User: The target is a bacterial YbhB/YbcL family Raf kinase inhibitor-like protein: MSLQLTSTSFEAGGEIPRRHTCEGEDLSPPLAWTGVPEGTESFALIVDDPDAPDPRAPRMTWVHWVLYDLPADVRELPEGVRTLPPGTREGKNDWRRTGYGGPCPPIGRHRYVHKLYALDAVLGDLGTPTKAELEAAMKGHVLARAELVGTYRKSAR

The starting binder is a nanobody: QVQLVESGGGLVQAGGSLRLSCAASGFTDPIIYMWWYRQAPGKEREWVAAIISPIDLPWYADSVKGRFTISRDNAKNTVYLQMNSLKPEDTAVYYCNVEAIPRGGGLRDYWGQGTQVTVSA

Backbone model:
Amino acid sequence: MSLQLTSTSFEAGGEIPRRHTCEGEDLSPPLAWTGVPEGTESFALIVDDPDAPDPRAPRMTWVHWVLYDLPADVRELPEGVRTLPPGTREGKNDWRRTGYGGPCPPIGRHRYVHKLYALDAVLGDLGTPTKAELEAAMKGHVLARAELVGTYRKSAR
Amino acid sequence: QVQLVESGGGLVQAGGSLRLSCAASGFTDPIIYMWWYRQAPGKEREWVAAIISPIDLPWYADSVKGRFTISRDNAKNTVYLQMNSLKPEDTAVYYCNVEAIPRGGGLRDYWGQGTQVTVSA
Repeated sequence: MSLQLTSTSFEAGGEIPRRHTCEGEDLSPPLAWTGVPEGTESFALIVDDPDAPDPRAPRMTWVHWVLYDLPADVRELPEGVRTLPPGTREGKNDWRRTGYGGPCPPIGRHRYVHKLYALDAVLGDLGTPTKAELEAAMKGHVLARAELVGTYRKSAR
Repeated sequence: QVQLVESGGGLVQAGGSLRLSCAASGFTDPIIYMWWYRQAPGKEREWVAAIISPIDLPWYADSVKGRFTISRDNAKNTVYLQMNSLKPEDTAVYYCNVEAIPRGGGLRDYWGQGTQVTVSA
């Protein structure tokens, strides 16, 4: 069975509720996954926005959340997770901090791509890696990948 | 106390240049966006340029691309708008706007009082 990532807060391609965004409480969405490959030793999660700053003229991908070494027996993260599963490590988002930062698109409706990776290894302490550093460390270890895309547009000003 | 102070407006002939400044102070929450807006008499307020903090990525409205440049002094939370090749249709009150996110969410935005730019034919 293939790896699948879902949220109880939004459907694939659907709008992310305000409580998960800069206009609300900035709480991480609840995430759950199924179809974990045999041999999985850990998971990594990367959430990013390829549409920054404007989806009609994107210029960069903005990183919202970086997690790695999620334990192999974990199948979900609760909404607004504060105490991560034991062993889980954090990387740096593009606000130069750890943890989740919610959608806050300056112009237009952006996509927020939640990427889950099942890995055949526990990566160990990389410090607080960027997305790029985590991706380099995952190279050769990825058993499966799943995506969940949500969208958001800030309220009109 | 949060303050946004614009300066650098004035009267200039068409084809001329002005440099606007916006000094942001008193912020305890991370700033994520700094904007320049303008409002001409009888028109809606419109954005002209912005910069994403902390990476300082600039972007511009089509009407000002190639003529206006936004920049930031990272140490001072000061944003600049260099306005070149000015046209009479650039005449407006120019406003600085800053968006910041408190811990726990709830995006806040702040406006300066504005600075008048007048471009004569």

Where do they meet?

Advisor: Mostly on target loops. CDR1 lies against target Cys104 and Pro106, CDR2 against Met60 and Trp62, and CDR3 against Cys22, Gly24, Lys154 and Arg157. Numbering is sequential along each chain. All structures and outcomes here are computed, without experimental confirmation.

User: What does isoleucine 101 to leucine do to the interaction?

Advisor: It is predicted to tighten it. Both side chains touch target Cys22 from CDR3, so leucine's shape may simply fit better. Binder Trp35 also gains contact with target Arg157. This becomes the parent sequence, on which the next step builds.

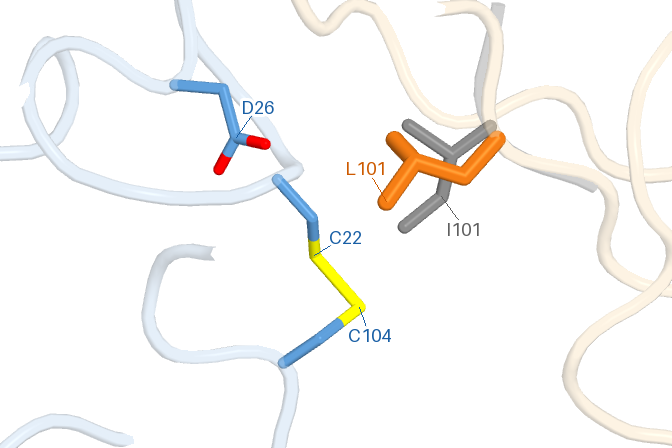
Isoleucine 101 (gray) to leucine (orange), with target Cys22, Asp26 and Cys104 (blue). In every panel, a dashed line is a polar contact in that particular model; the description keeps to bonds found in a majority of the models.

User: Is proline 30 to methionine with isoleucine 32 to leucine worth ordering?

Advisor: Predicted binding improves, so both CDR1 replacements join the parent sequence. Met30 reaches target Trp95, where proline had no stable contact, and Leu32 keeps target Cys104. Methionine against an aromatic ring plausibly helps, but neither replacement is isolated.

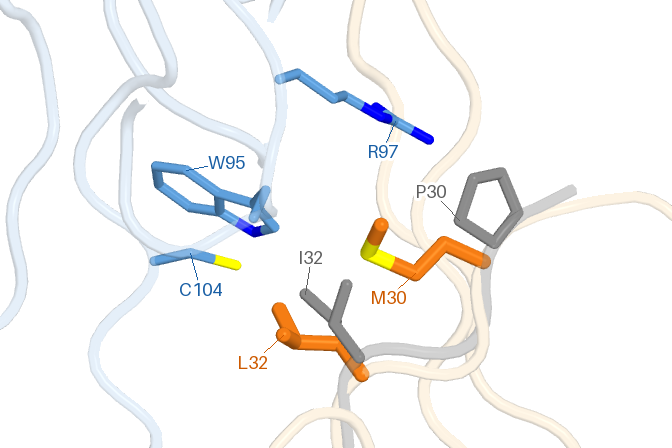
Proline 30 to methionine and isoleucine 32 to leucine, with target Trp95, Arg97 and Cys104.

User: Would binding be better or worse after leucine 107 to phenylalanine?

Advisor: Far worse, as modelled. This CDR3 residue keeps its backbone hydrogen bond to target Cys22 but trades Cys104 for Glu23. The ring may not fit where leucine does. The parent sequence stays.

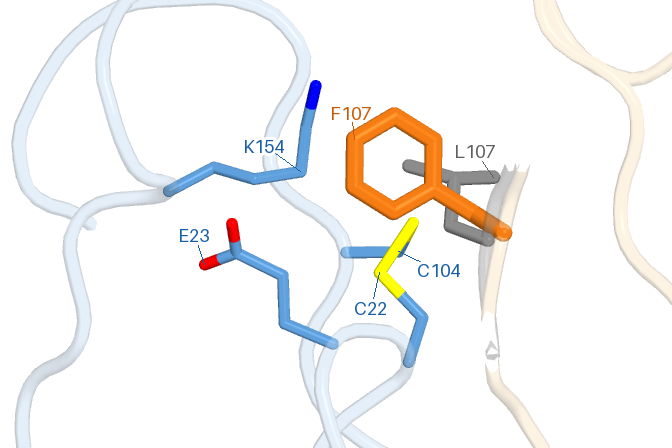
Leucine 107 to phenylalanine, with target Cys22, Glu23, Cys104 and Lys154.

User: Is the binder improved by leucine 32 to isoleucine with glycine 105 to arginine?

Advisor: It appears not; predicted binding worsens, and neither is kept. Ile32 still touches target Cys104, and Arg105, like glycine, only grazes the target's Gly24 loop. Binder Leu57 and Pro58 lose target Arg59. Either replacement could be responsible.

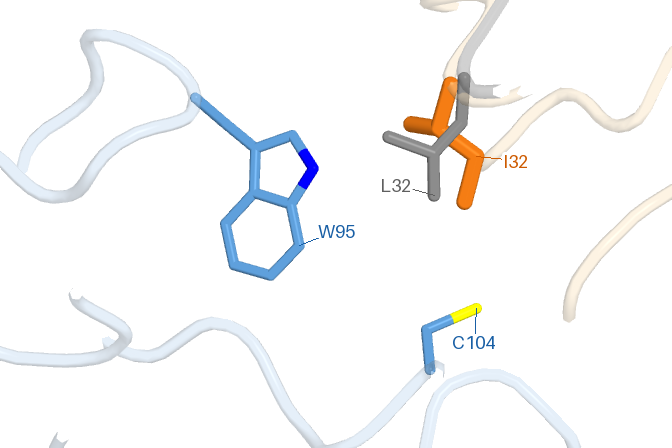
Leucine 32 to isoleucine, with target Trp95 and Cys104.

User: How would you categorise glycine 106 to arginine?

Advisor: Affinity-reducing in the prediction, so it is dropped. Glycine's backbone hydrogen bonds to target Cys22 and Gly24 give way to packing against Glu23 and Gly24. A side chain probably disrupts the close backbone pairing.

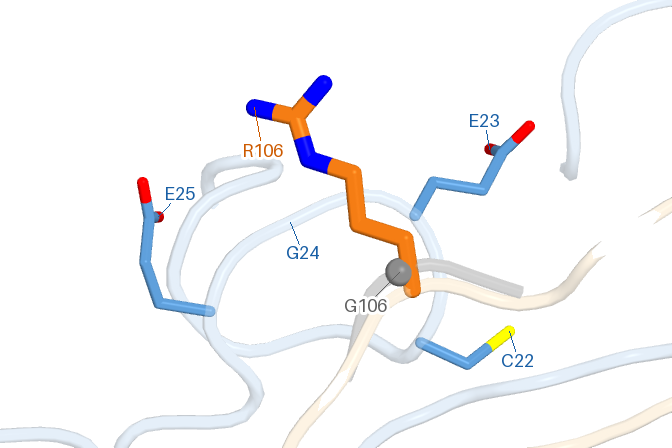
Glycine 106 to arginine, with target Cys22 through Glu25.

User: My colleague thinks isoleucine 52 to phenylalanine weakens binding. Does it?

Advisor: The prediction agrees, so isoleucine stays. Both residues rest against target Trp62, leaving the loss unexplained by contacts, though a ring may crowd CDR2.

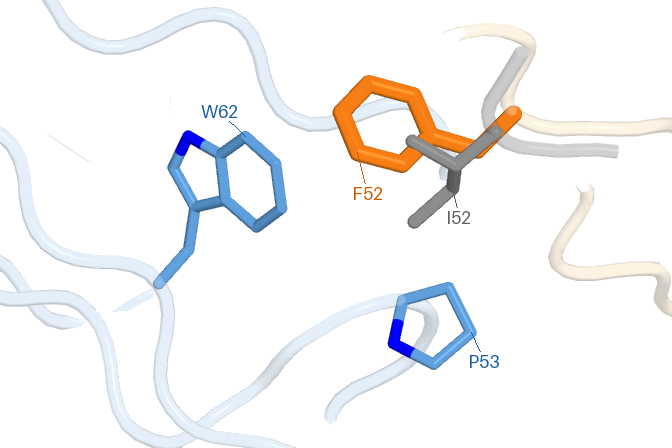
Isoleucine 52 to phenylalanine, with target Pro53 and Trp62.

User: What do leucine 32 to phenylalanine and proline 54 to arginine do together?

Advisor: They greatly loosen the modelled interaction and are discarded. Phe32 adds target Trp62 and Trp95, while binder Met30 loses Trp95. Arg54 makes a backbone hydrogen bond to target Arg96, which proline only brushed, but brings positive charges together. Crowding or repulsion could outweigh the added contacts.

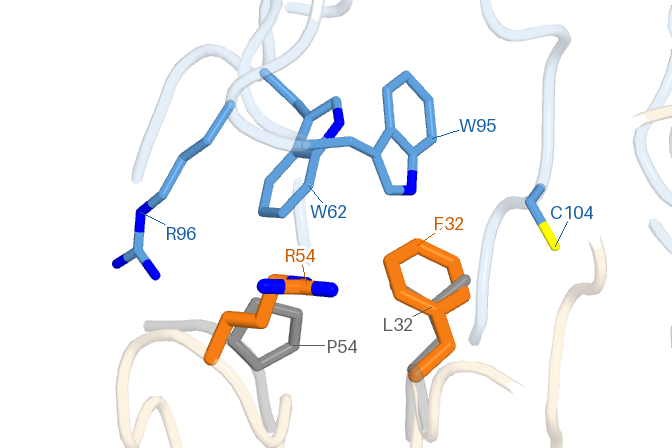
Leucine 32 to phenylalanine and proline 54 to arginine, with target Trp62, Trp95, Arg96 and Cys104.

User: Should I order isoleucine 52 to valine with glycine 105 to methionine?

Advisor: Predicted binding drops sharply, so keep the parent sequence. Val52 retains target Trp62 and Met105 hardly reaches the target, but binder Gly106 loses both backbone hydrogen bonds. That suggests a disturbed CDR3, without clearing valine.

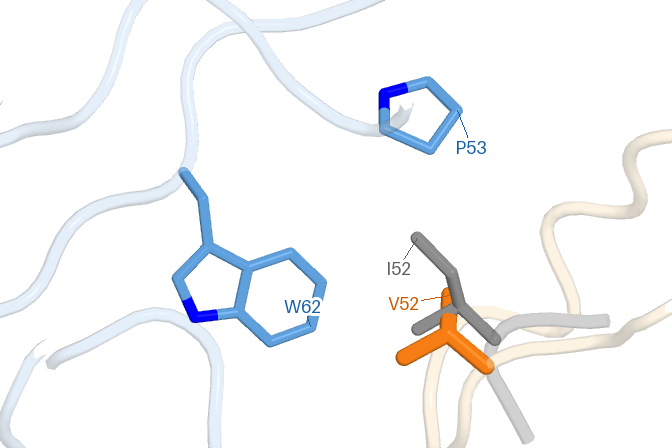
Isoleucine 52 to valine, with target Pro53 and Trp62.

User: Better or worse after isoleucine 55 to valine with glycine 104 to proline?

Advisor: Far worse, by prediction, and neither carries forward. Val55 keeps target Trp62 but loses Met60, while Pro104 gives up glycine's faint contact with the target's Gly24 loop. This step cannot separate their effects.

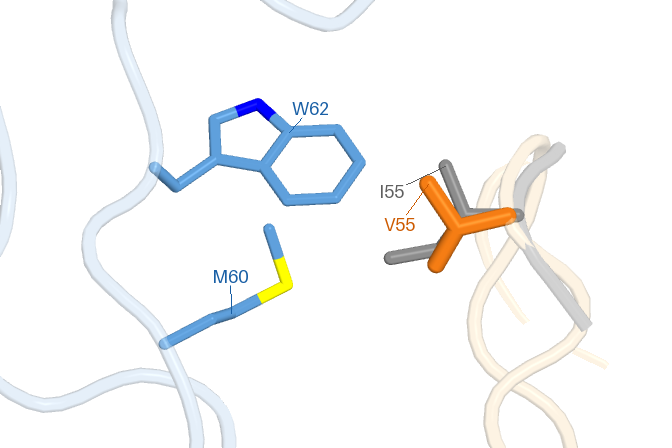
Isoleucine 55 to valine, with target Met60 and Trp62.

User: Does leucine 107 to isoleucine improve the binder?

Advisor: Apparently not; computed binding is similar, and leucine stays. Isoleucine loses target Lys154 and, like phenylalanine, gains Glu23. Unlike phenylalanine, it retains target Cys104, suggesting that this contact matters.

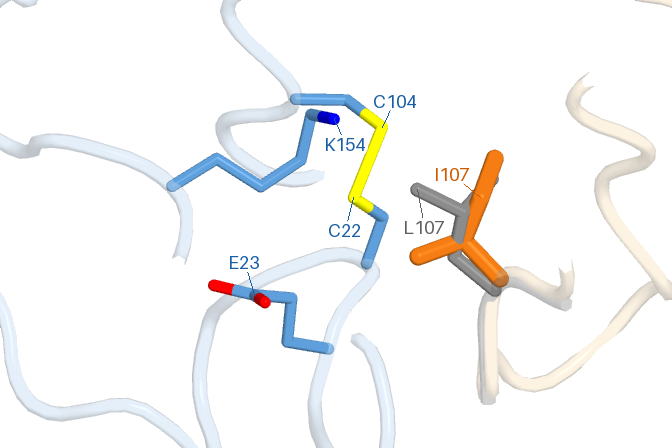
Leucine 107 to isoleucine, with target Cys22, Glu23, Cys104 and Lys154.

User: Categorise tyrosine 33 to arginine.

Advisor: Affinity-neutral as modelled, and not adopted. Arginine preserves tyrosine's hydrogen bond to the target Cys104 backbone and its contact with Pro106. That may suffice, although positive target Lys154 is close and binder Leu57 and Pro58 lose contacts.

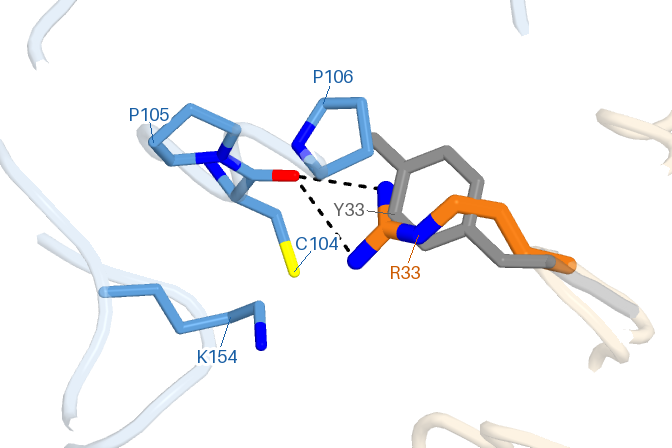
Tyrosine 33 to arginine, with target Cys104, Pro106 and Lys154.

User: Does leucine 57 to threonine with glycine 104 to threonine bind more poorly, as my colleague suspects?

Advisor: Yes, far more poorly in the prediction, so both are dropped. Leucine lay against target Arg59 and Met60, whereas the smaller, polar Thr57 only skims Arg59. Thr104 makes no lasting contact, and binder Ile52 leaves target Trp62. Either replacement might shift the pose.

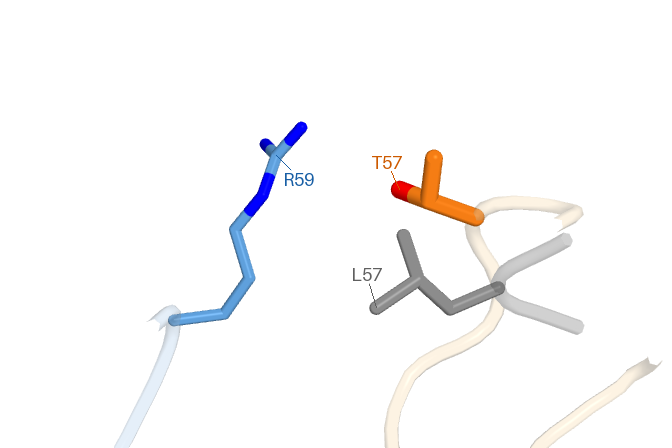
Leucine 57 to threonine near target Arg59, with the old binder overlaid on the new pose.

User: Say what glycine 105 to asparagine does.

Advisor: It loosens the predicted interaction greatly, so glycine stays. Asparagine loses glycine's light touch on the target, and binder Gly106 loses its hydrogen bonds to target Cys22 and Gly24. Glycine may permit a turn that other residues resist.

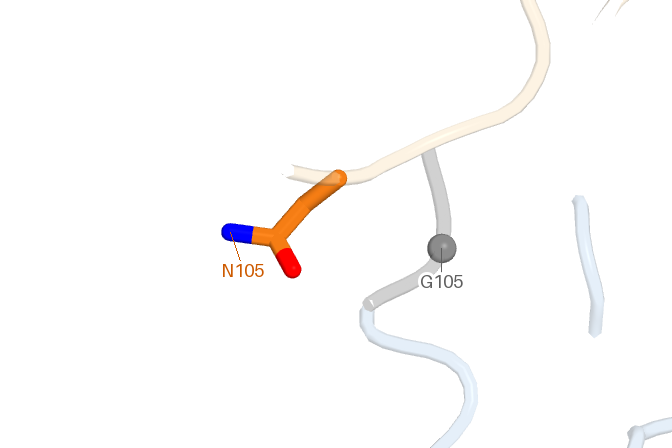
Glycine 105 to asparagine, with the old binder overlaid on the new pose.

User: I'm considering ordering asparagine 97 to lysine. Better or worse?

Advisor: Neither; expected binding is about the same, and asparagine remains. Its hydrogen bond to target Arg157 gives way to neighbouring positive charges, and binder Tyr37 loses that arginine too. A salt bridge from binder Asp109 to Arg157 appears and may compensate.

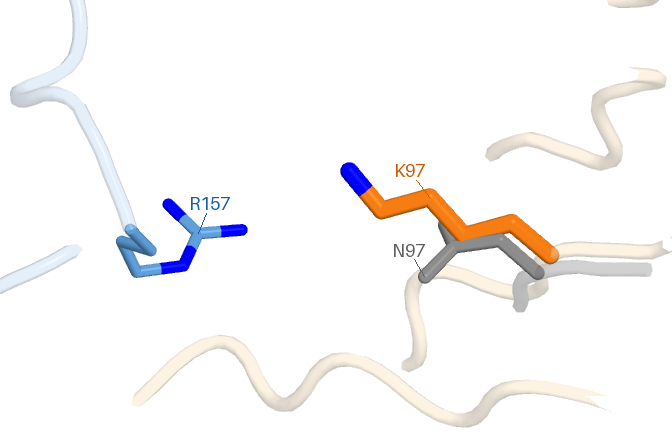
Asparagine 97 to lysine, with target Arg157.

User: Would glycine 105 to histidine bind better or worse?

Advisor: Far worse, as computed, so it is set aside. Histidine has no stable contact where glycine brushed the target, and binder Leu57 loses target Met60. Binder Gly106 keeps its hydrogen bonds, so their loss cannot explain every result at 105. Loop strain remains plausible.

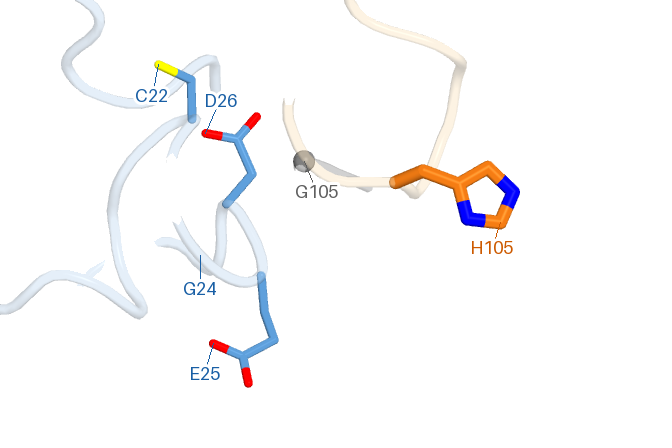
Glycine 105 to histidine, with target Cys22, Gly24, Glu25 and Asp26.

User: Is isoleucine 55 to valine alone an improvement?

Advisor: It appears not; predicted binding holds steady, and isoleucine stays. Valine again keeps target Trp62 and loses Met60. The earlier large drop therefore points to binder Pro104, alone or in combination.

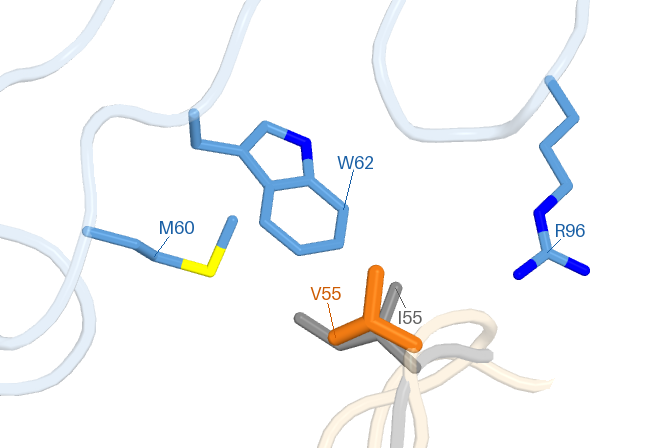
Isoleucine 55 to valine, with target Met60, Trp62 and Arg96.

User: Categorise leucine 32 to isoleucine with leucine 107 to phenylalanine.

Advisor: Strongly affinity-reducing in the model, so neither is kept. Ile32 holds target Cys104, but Phe107 again exchanges it for Glu23. Phenylalanine alone carries a large penalty and probably dominates here.

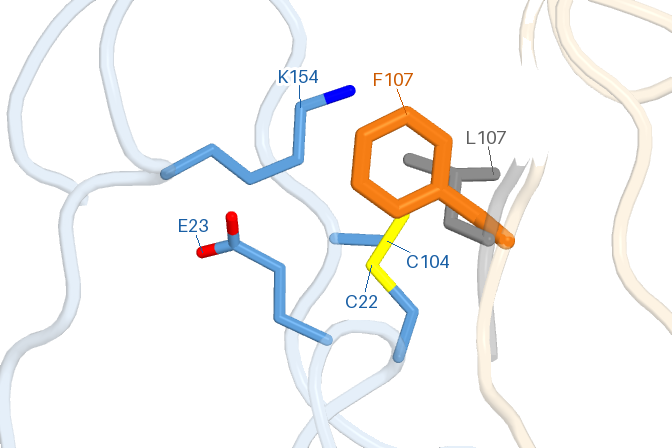
Leucine 107 to phenylalanine, with target Cys22, Glu23, Cys104 and Lys154.

User: My colleague expects weaker binding from isoleucine 55 to leucine. Your opinion?

Advisor: Weaker is the prediction, so the parent sequence stands. Leucine still touches target Met60 and Trp62. Binder Pro58 loses its hydrogen bond to target Arg59, though the Arg33 variant tolerates that. Since valine is accepted, position 55 may prefer branching next to the backbone.

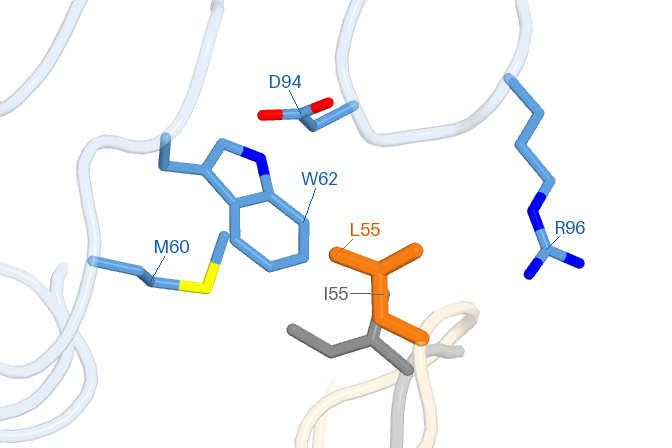
Isoleucine 55 to leucine, with target Met60, Trp62, Asp94 and Arg96.

User: Which design comes out best?

Advisor: The one carrying Met30, Leu32 and Leu101, predicted to bind far better than the start: QVQLVESGGGLVQAGGSLRLSCAASGFTDMILYMWWYRQAPGKEREWVAAIISPIDLPWYADSVKGRFTISRDNAKNTVYLQMNSLKPEDTAVYYCNVEALPRGGGLRDYWGQGTQVTVSA

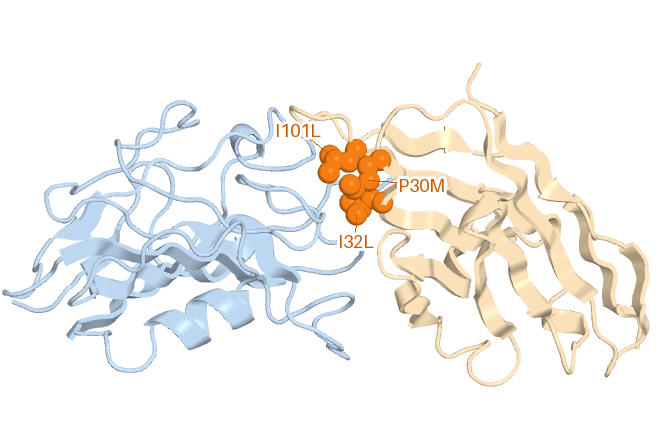
The final complex, with the target pale blue, the binder pale orange and changed side chains as orange spheres.

User: What does this target want from a binder?

Advisor: The predictions favor nonaromatic hydrophobic side chains around target Cys22, Trp95 and Cys104: binder Met30 with Leu32, Leu101, and leucine or isoleucine at 107. Against target Trp62 they favor binder Ile52 and isoleucine or valine at 55, with Leu57 beside target Met60.

Among polar contacts, binder tyrosine or arginine at 33 bonds to the target Cys104 backbone, and binder Glu99 pairs with target Lys154 and Arg157, though no step tests that glutamate.

The predictions also favor keeping binder glycines 104 to 106, which probably let CDR3 pair with the target backbone. They disfavor leucine at 55 and phenylalanine at 52 or 107. Binder Phe32 with Arg54 is also one to avoid, despite its added contacts.